# Nanobody variants against an NTF2 family protein

The target is a nuclear transport factor 2 (NTF2) family protein from Actinomycetes.

Target sequence: MSNDNIILRGAASDALSGWTDLWNGELAKAEAICTPDVRIHFGGRTIGEAGDQVSTPSDLAGLIATFRATRPGLLYRVVEAYATADWGYSVWDATMGELHVGGIDTFHFTDGRIAHVYSVTAERPMSTSRRPPGGPG

Starting nanobody, numbered sequentially along the chain: EVQLVESGGGLVQAGGSLRLSCVASGINLRNHWIAWYRQPPGNERDWVATIFKTSIMYADSVKGRFTVSRDNAKNTLYLQMNSLEPEDTATYYCWDFKNDIWGQGTLVTVSS

Predicted structure:
Amino acid sequence: MSNDNIILRGAASDALSGWTDLWNGELAKAEAICTPDVRIHFGGRTIGEAGDQVSTPSDLAGLIATFRATRPGLLYRVVEAYATADWGYSVWDATMGELHVGGIDTFHFTDGRIAHVYSVTAERPMSTSRRPPGGPG
Amino acid sequence: EVQLVESGGGLVQAGGSLRLSCVASGINLRNHWIAWYRQPPGNERDWVATIFKTSIMYADSVKGRFTVSRDNAKNTLYLQMNSLEPEDTATYYCWDFKNDIWGQGTLVTVSS
């Protein structure tokens, strides 16, 4: 794990950024950032069952398109993210009207592309109303 | 080559039922995200329901009243609409996400 965890920031970081874009409606990103046999592991009951059946980037784009069709105004934003060559994570918030929740995704990469995602959605935002002193944010 | 053809629309009284069909050619419906949309007169198309393999999702406005099913042997998607209300009046379309192909639509009119 040692040297591999430091090396690949470009492709995996681009994939992580693209993941947020994808969930915000840039559906073409699915093909660009995922392996051809991508697998999705969502912890929620309804979306989890649909996610279990995703086996290609096109399947993933269809899931996301469907999810967004029921949720006008849905917006994801990253709170914290990190990636190595082999894995990464993203802590995120999602808003839709008065709804404000957060979650955590973890990623396994193959050649800089997302091969597996594990995701859980929390009942509360992952960002806080308080930020550390001195940080620009 | 990919075609979707809806049928089964018509005039029905409020509280009644109707079953729509969407027959596909050029694709295997089981392997595609297929959706029912509807367009009320003078309005935008609204999402109704989506099926992908064994997963089915519904708009809140139709949950409990509408049921999607698929006959894989006939490559046909069904929309069973129960407890119809005048606000369900619309042209109903099926849509294949992957190819971005729409059917021609079938008109459902619900009279009060």

All structures and binding changes described here are computed predictions, not experimental observations.

## CDR3

Q: In the starting nanobody, the first parent, F97 packs against target L27, A61, G62 and A65, while K98 grazes target S58. What does F97R/K98A do?

A: The variant is expected to be a much weaker binder, and no reliable complex emerges. Arginine probably suits this nonpolar patch poorly, though K98A may contribute.

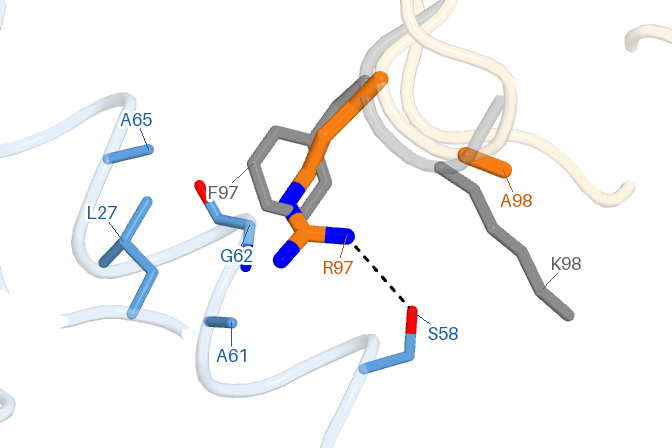
F97R/K98A beside target L27, S58, A61, G62 and A65, with old side chains gray, new ones orange and target residues blue. Throughout, dashed lines are the polar contacts of just the one model drawn; the description keeps to bonds found in a majority of the models.

## CDR2 and the aromatic side chains

Q: Binder T50 rests on target T66, binder F52 on target Q53 and D59, and binder S55 on target A50. How does T50H/F52Y/S55F fare?

A: A far weaker binder is expected, with no dependable pose. All three side chains grow, so crowding is plausible.

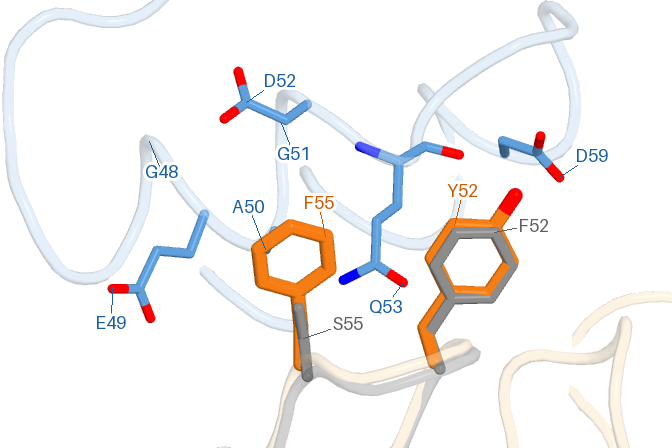
S55F and F52Y, overlaid on the parent's pose, near target E49, A50, Q53 and D59.

Q: Binder T54 hydrogen-bonds to target Q53 through both backbone and side chain. What follows from F52D/T54P/S55D/F97Y, which also alters the contacts of binder F52, S55 and F97?

A: Binding is expected to be much weaker, and the nanobody cannot be placed reliably. Proline lacks both the backbone NH and the hydroxyl of threonine, and two aspartates may be repelled by target E49 and D59. The effect of tyrosine's added hydroxyl cannot be separated from these.

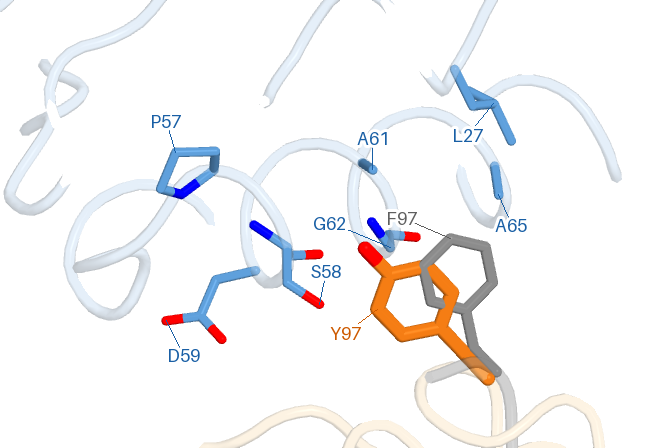
F97Y, overlaid on the parent's pose, near target L27, A61, G62 and A65.

Q: Binder W33, in CDR1, hydrogen-bonds to the backbone of target D59 and lies against target D59, G62, L63 and T66. Binder M57 touches target T66, while binder I34 and I56 make no lasting contact. What about W33F/I34M/I56L/M57Y?

A: This variant is expected to bind far more weakly and has no trustworthy pose. Phenylalanine is smaller than tryptophan and cannot donate its hydrogen bond, a likely cost among the four changes.

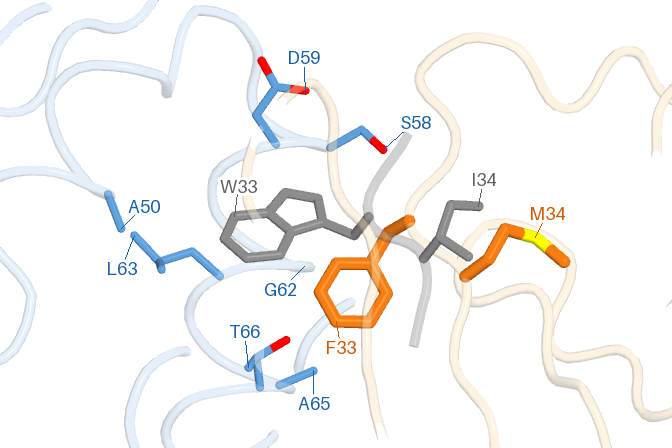
W33F/I34M with target D59, G62, L63 and T66.

Q: Binder K53 packs against target Q53 and hydrogen-bonds to its backbone. Its neighbors F52 and T54 also meet that glutamine, and binder S55 meets target A50. What does F52N/K53G/T54P/S55D do?

A: The expectation is a much weaker binder, without a settled complex. Glycine and proline could reshape the loop just as the aromatic ring is lost, undoing the hold on target Q53.

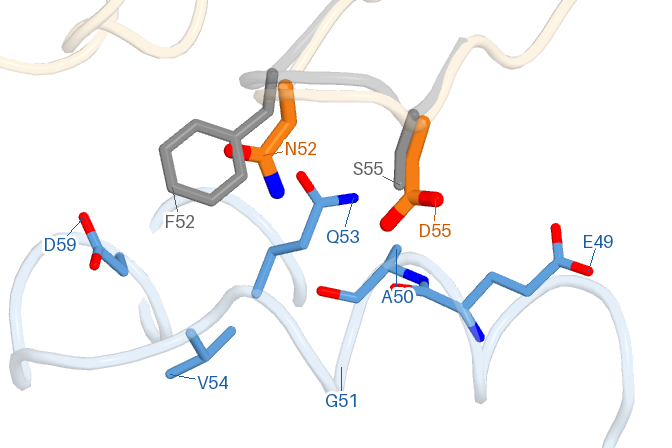
F52N and S55D, overlaid on the parent's pose, near target E49, A50, Q53 and D59.

Q: T50S/F52S shrinks the binder side chains that touch target T66 and target Q53 and D59, respectively. How does it compare?

A: It is expected to be a far weaker binder, and its placement is uncertain. Threonine loses only a methyl group while phenylalanine loses a whole ring, making F52S the likelier cause.

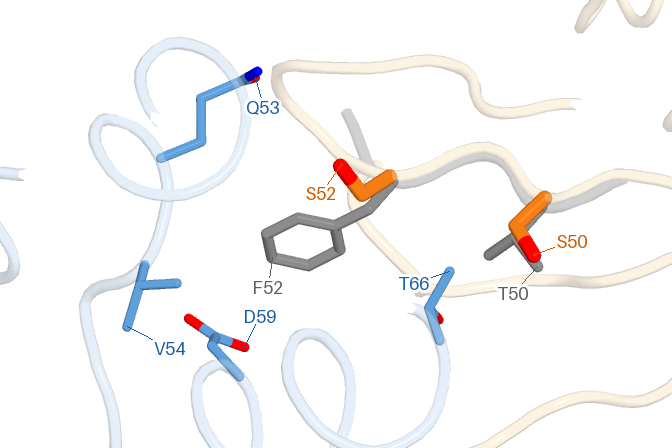
T50S/F52S, overlaid on the parent's pose, near target Q53, D59 and T66.

Q: T50H/F52L/T54D changes the same two contacts, along with binder T54, which hydrogen-bonds to target Q53. What happens?

A: Much weaker binding is expected, with no credible pose. Leucine is hydrophobic but lacks a flat face, which may matter here. The larger histidine or the new negative charge could also be responsible.

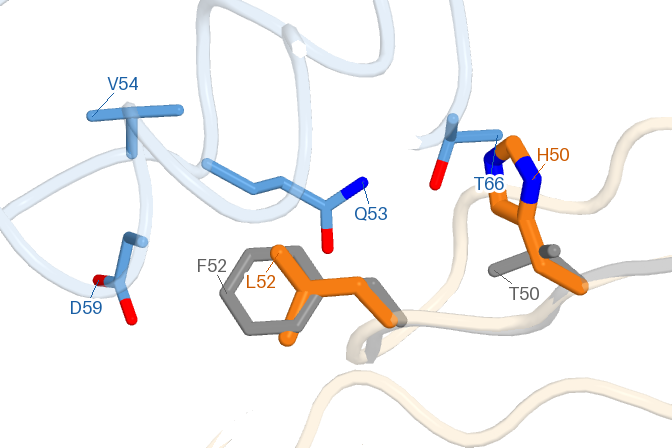
F52L and T50H, overlaid on the parent's pose, near target Q53, D59 and T66.

## The patch around target A50 and T66

Q: Binder N28 has no persistent target contact, and binder M57 leans on target T66. What is the effect of N28D/M57F?

A: The variant is expected to be a stronger binder and becomes the parent. Binder F57 reaches target A50 as well as T66, while binder D28 makes no steady contact. A rigid ring spanning two small side chains is the likely benefit, although M57F is not tested alone.

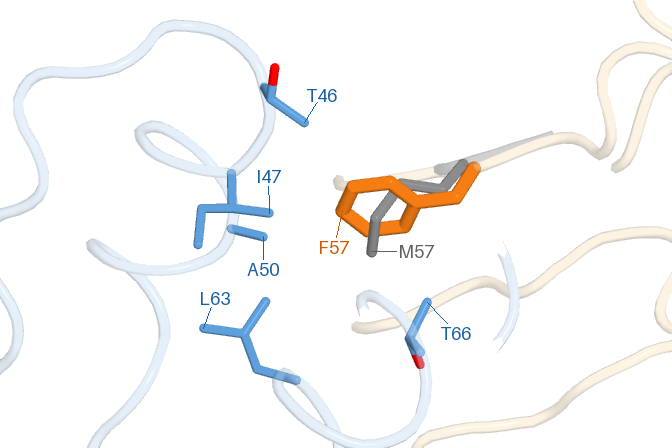
M57F with target T46, I47, A50, L63 and T66.

Q: In this parent, binder S55 packs on target A50 and also hydrogen-bonds to target Q53. Binder I56 has no steady contact. How does S55V/I56A fare?

A: A weaker binder is expected, so the parent stays. Binder V55 packs against target E49 and A50 but cannot make serine's hydrogen bond, and binder A56 makes no lasting contact. That trade, or the lost bulk at position 56, may be costly in this particular parent.

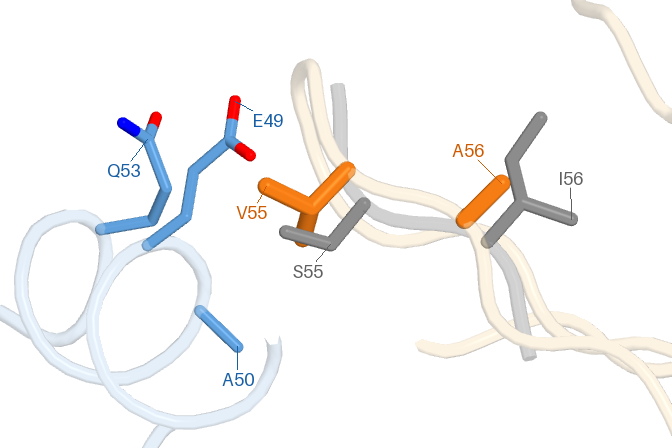
S55V/I56A beside target E49, A50 and Q53.

Q: Binder S55 meets target A50 and Q53, binder F57 spans target A50 and T66, and binder F97 covers the patch at target L27. What does S55H/F57A/F97L do?

A: It is expected to be a much weaker binder, for which no reliable pose is found. Removing two phenyl rings probably leaves both patches poorly covered.

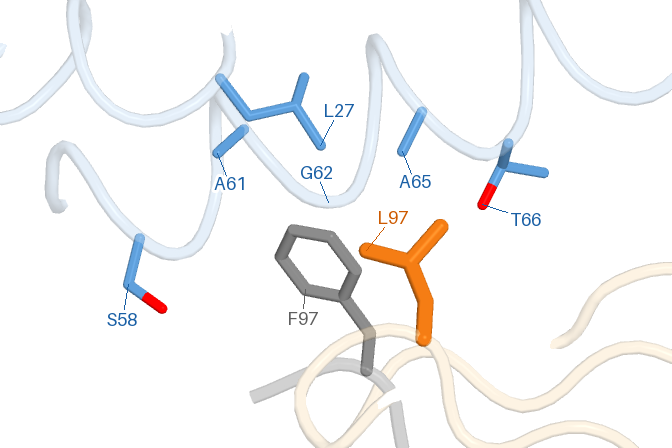
F97L with target L27, A61, G62 and A65.

Q: S55H/F57I leaves binder F97 in place and alters only the two residues that meet target A50, Q53 and T66. What is the outcome?

A: Binding is expected to be far weaker, with no convincing complex. Histidine may be too bulky at position 55, or branched isoleucine may lack the reach of phenylalanine and methionine.

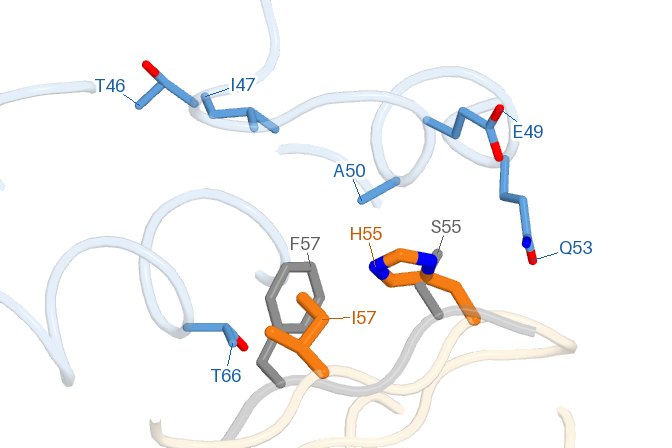
S55H/F57I near target E49, A50, Q53 and T66.

Q: S55L/F57Y/K98D changes that same pair, plus the binder lysine that brushes target S58. How does it compare?

A: Here the expectation is a much weaker binder with no well-defined pose. Leucine may crowd the site, tyrosine's hydroxyl may lack a partner, and aspartate adds negative charge to a binder facing acidic target residues. No single cause can be picked out.

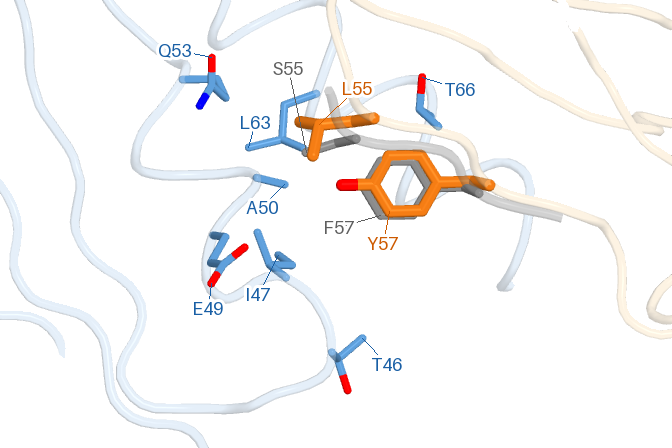
F57Y and S55L near target A50, Q53, L63 and T66.

## CDR1 and CDR2 together

Q: Binder T50 still contacts target T66, and binder F52 lies against target Q53 and D59. What follows from T50L/F52R?

A: This variant is expected to be far weaker as a binder, and it finds no dependable placement. Arginine could in principle pair with target D59, but any such gain seems outweighed by losing the ring or enlarging position 50.

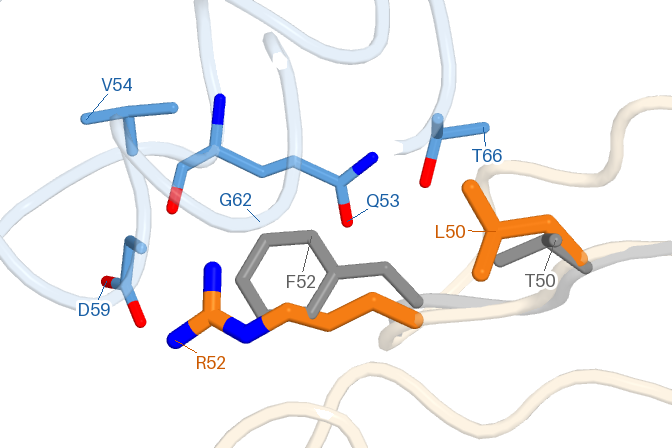
T50L/F52R, overlaid on the parent's pose, near target Q53, D59 and T66.

Q: Binder R30, N31 and I56 make no steady target contact, whereas binder T50 packs on target T66. What does R30Y/N31L/T50S/I56L do?

A: A stronger binder is expected, and it becomes the parent. Binder L31 lightly touches target D59, and binder W33 gains packing on that residue relative to the previous parent. Binder S50 only skims target T66, and binder Y30 and L56 have no lasting contacts.

The CDR1 changes may help seat W33, but none is isolated. Serine is tolerated at position 50 here, which supports blaming F52S for the earlier T50S/F52S result.

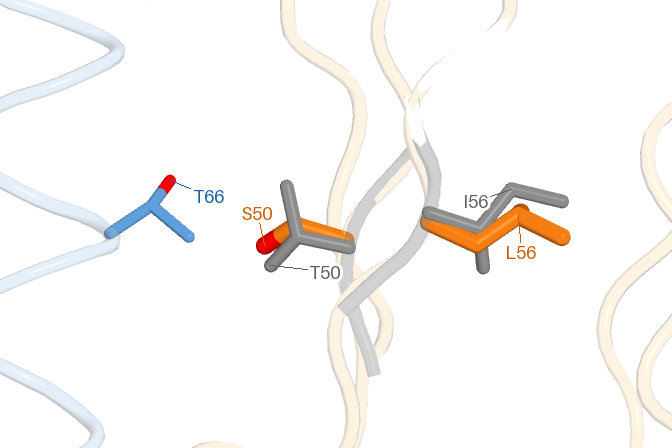
T50S and I56L with target T66.

Q: Binder W33 sits against target D59, G62, L63 and T66, and binder F57 against target A50 and T66. How does W33K/F57Q fare?

A: It is expected to be a much weaker binder, lacking any reliable pose. Flexible polar side chains probably cannot replace two broad rings, even with acidic target D59 available to the lysine.

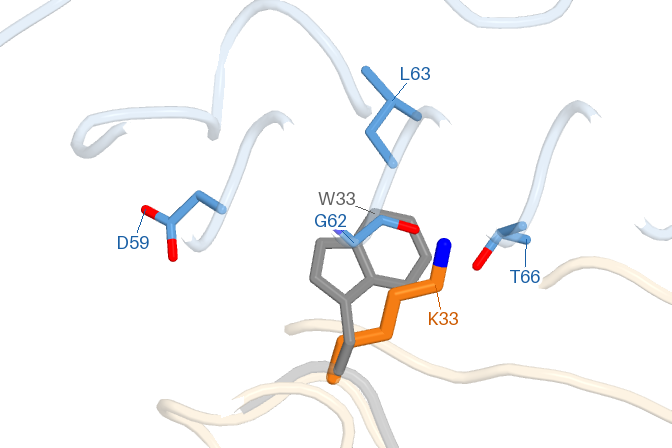
W33K, overlaid on the parent's pose, near target D59, G62, L63 and T66.

Q: Binder L29 and L56 have no persistent contacts, while binder S55 touches target A50 and hydrogen-bonds to target Q53. What is the effect of L29I/S55V/L56A?

A: The variant is expected to be a stronger binder and replaces the parent. Binder V55 gives up the hydrogen bond and packs against target E49 and A50, and binder I29 and A56 make no steady contact.

The same V55 and A56 pair, with the same contacts, was predicted to weaken binding earlier, so contacts do not explain the reversal. L29I or the substitutions inherited in between may account for it.

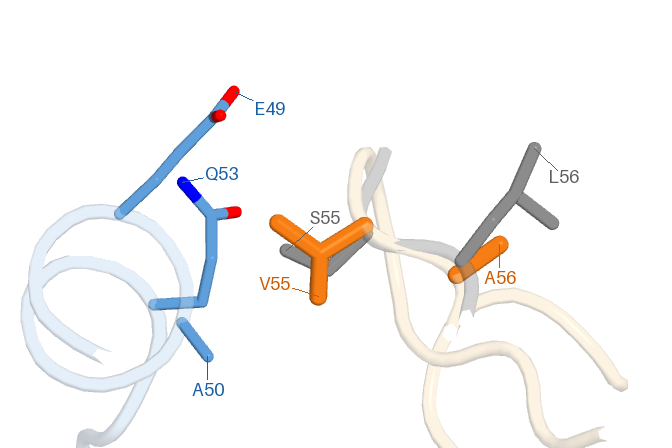
S55V and L56A beside target E49, A50 and Q53.

## What the predictions favor

That variant is the best overall. It carries N28D/L29I/R30Y/N31L/T50S/S55V/I56A/M57F, has a confidently modelled interface, and is expected to be a much stronger binder than the starting nanobody.

Final sequence: EVQLVESGGGLVQAGGSLRLSCVASGIDIYLHWIAWYRQPPGNERDWVASIFKTVAFYADSVKGRFTVSRDNAKNTLYLQMNSLEPEDTATYYCWDFKNDIWGQGTLVTVSS

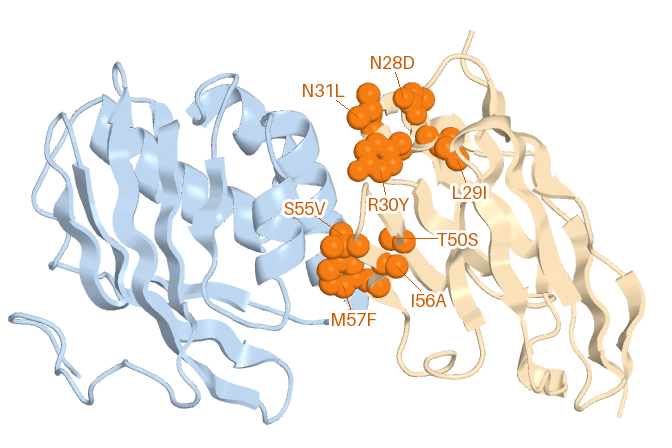
The final complex, with the target pale blue, the binder pale orange and side chains that differ from the start as orange spheres.

The predictions favor aromatic side chains laid over the target's helices. Binder W33 covers target D59, G62, L63 and T66 and supplies a backbone-directed hydrogen bond. Binder F52 lies on target Q53 and D59, F57 spans target A50 and T66, and F97 covers target L27, A61, G62 and A65. Binder K53 hydrogen-bonds to the backbone of target Q53, and framework W47, never varied, packs on target A69 and T70.

Small side chains appear to suit binder positions 50 and 55: threonine or serine at 50, and serine or, depending on the surrounding sequence, valine at 55. Positions 28 to 31 accept change despite offering little direct contact.

The predictions argue against replacing binder W33, F52, F57 or F97, even with similar rings. They also disfavor bulk at 50 or 55, and proline or aspartate in the CDR2 turn facing target Q53. Every variant combines substitutions, so these preferences remain inferences.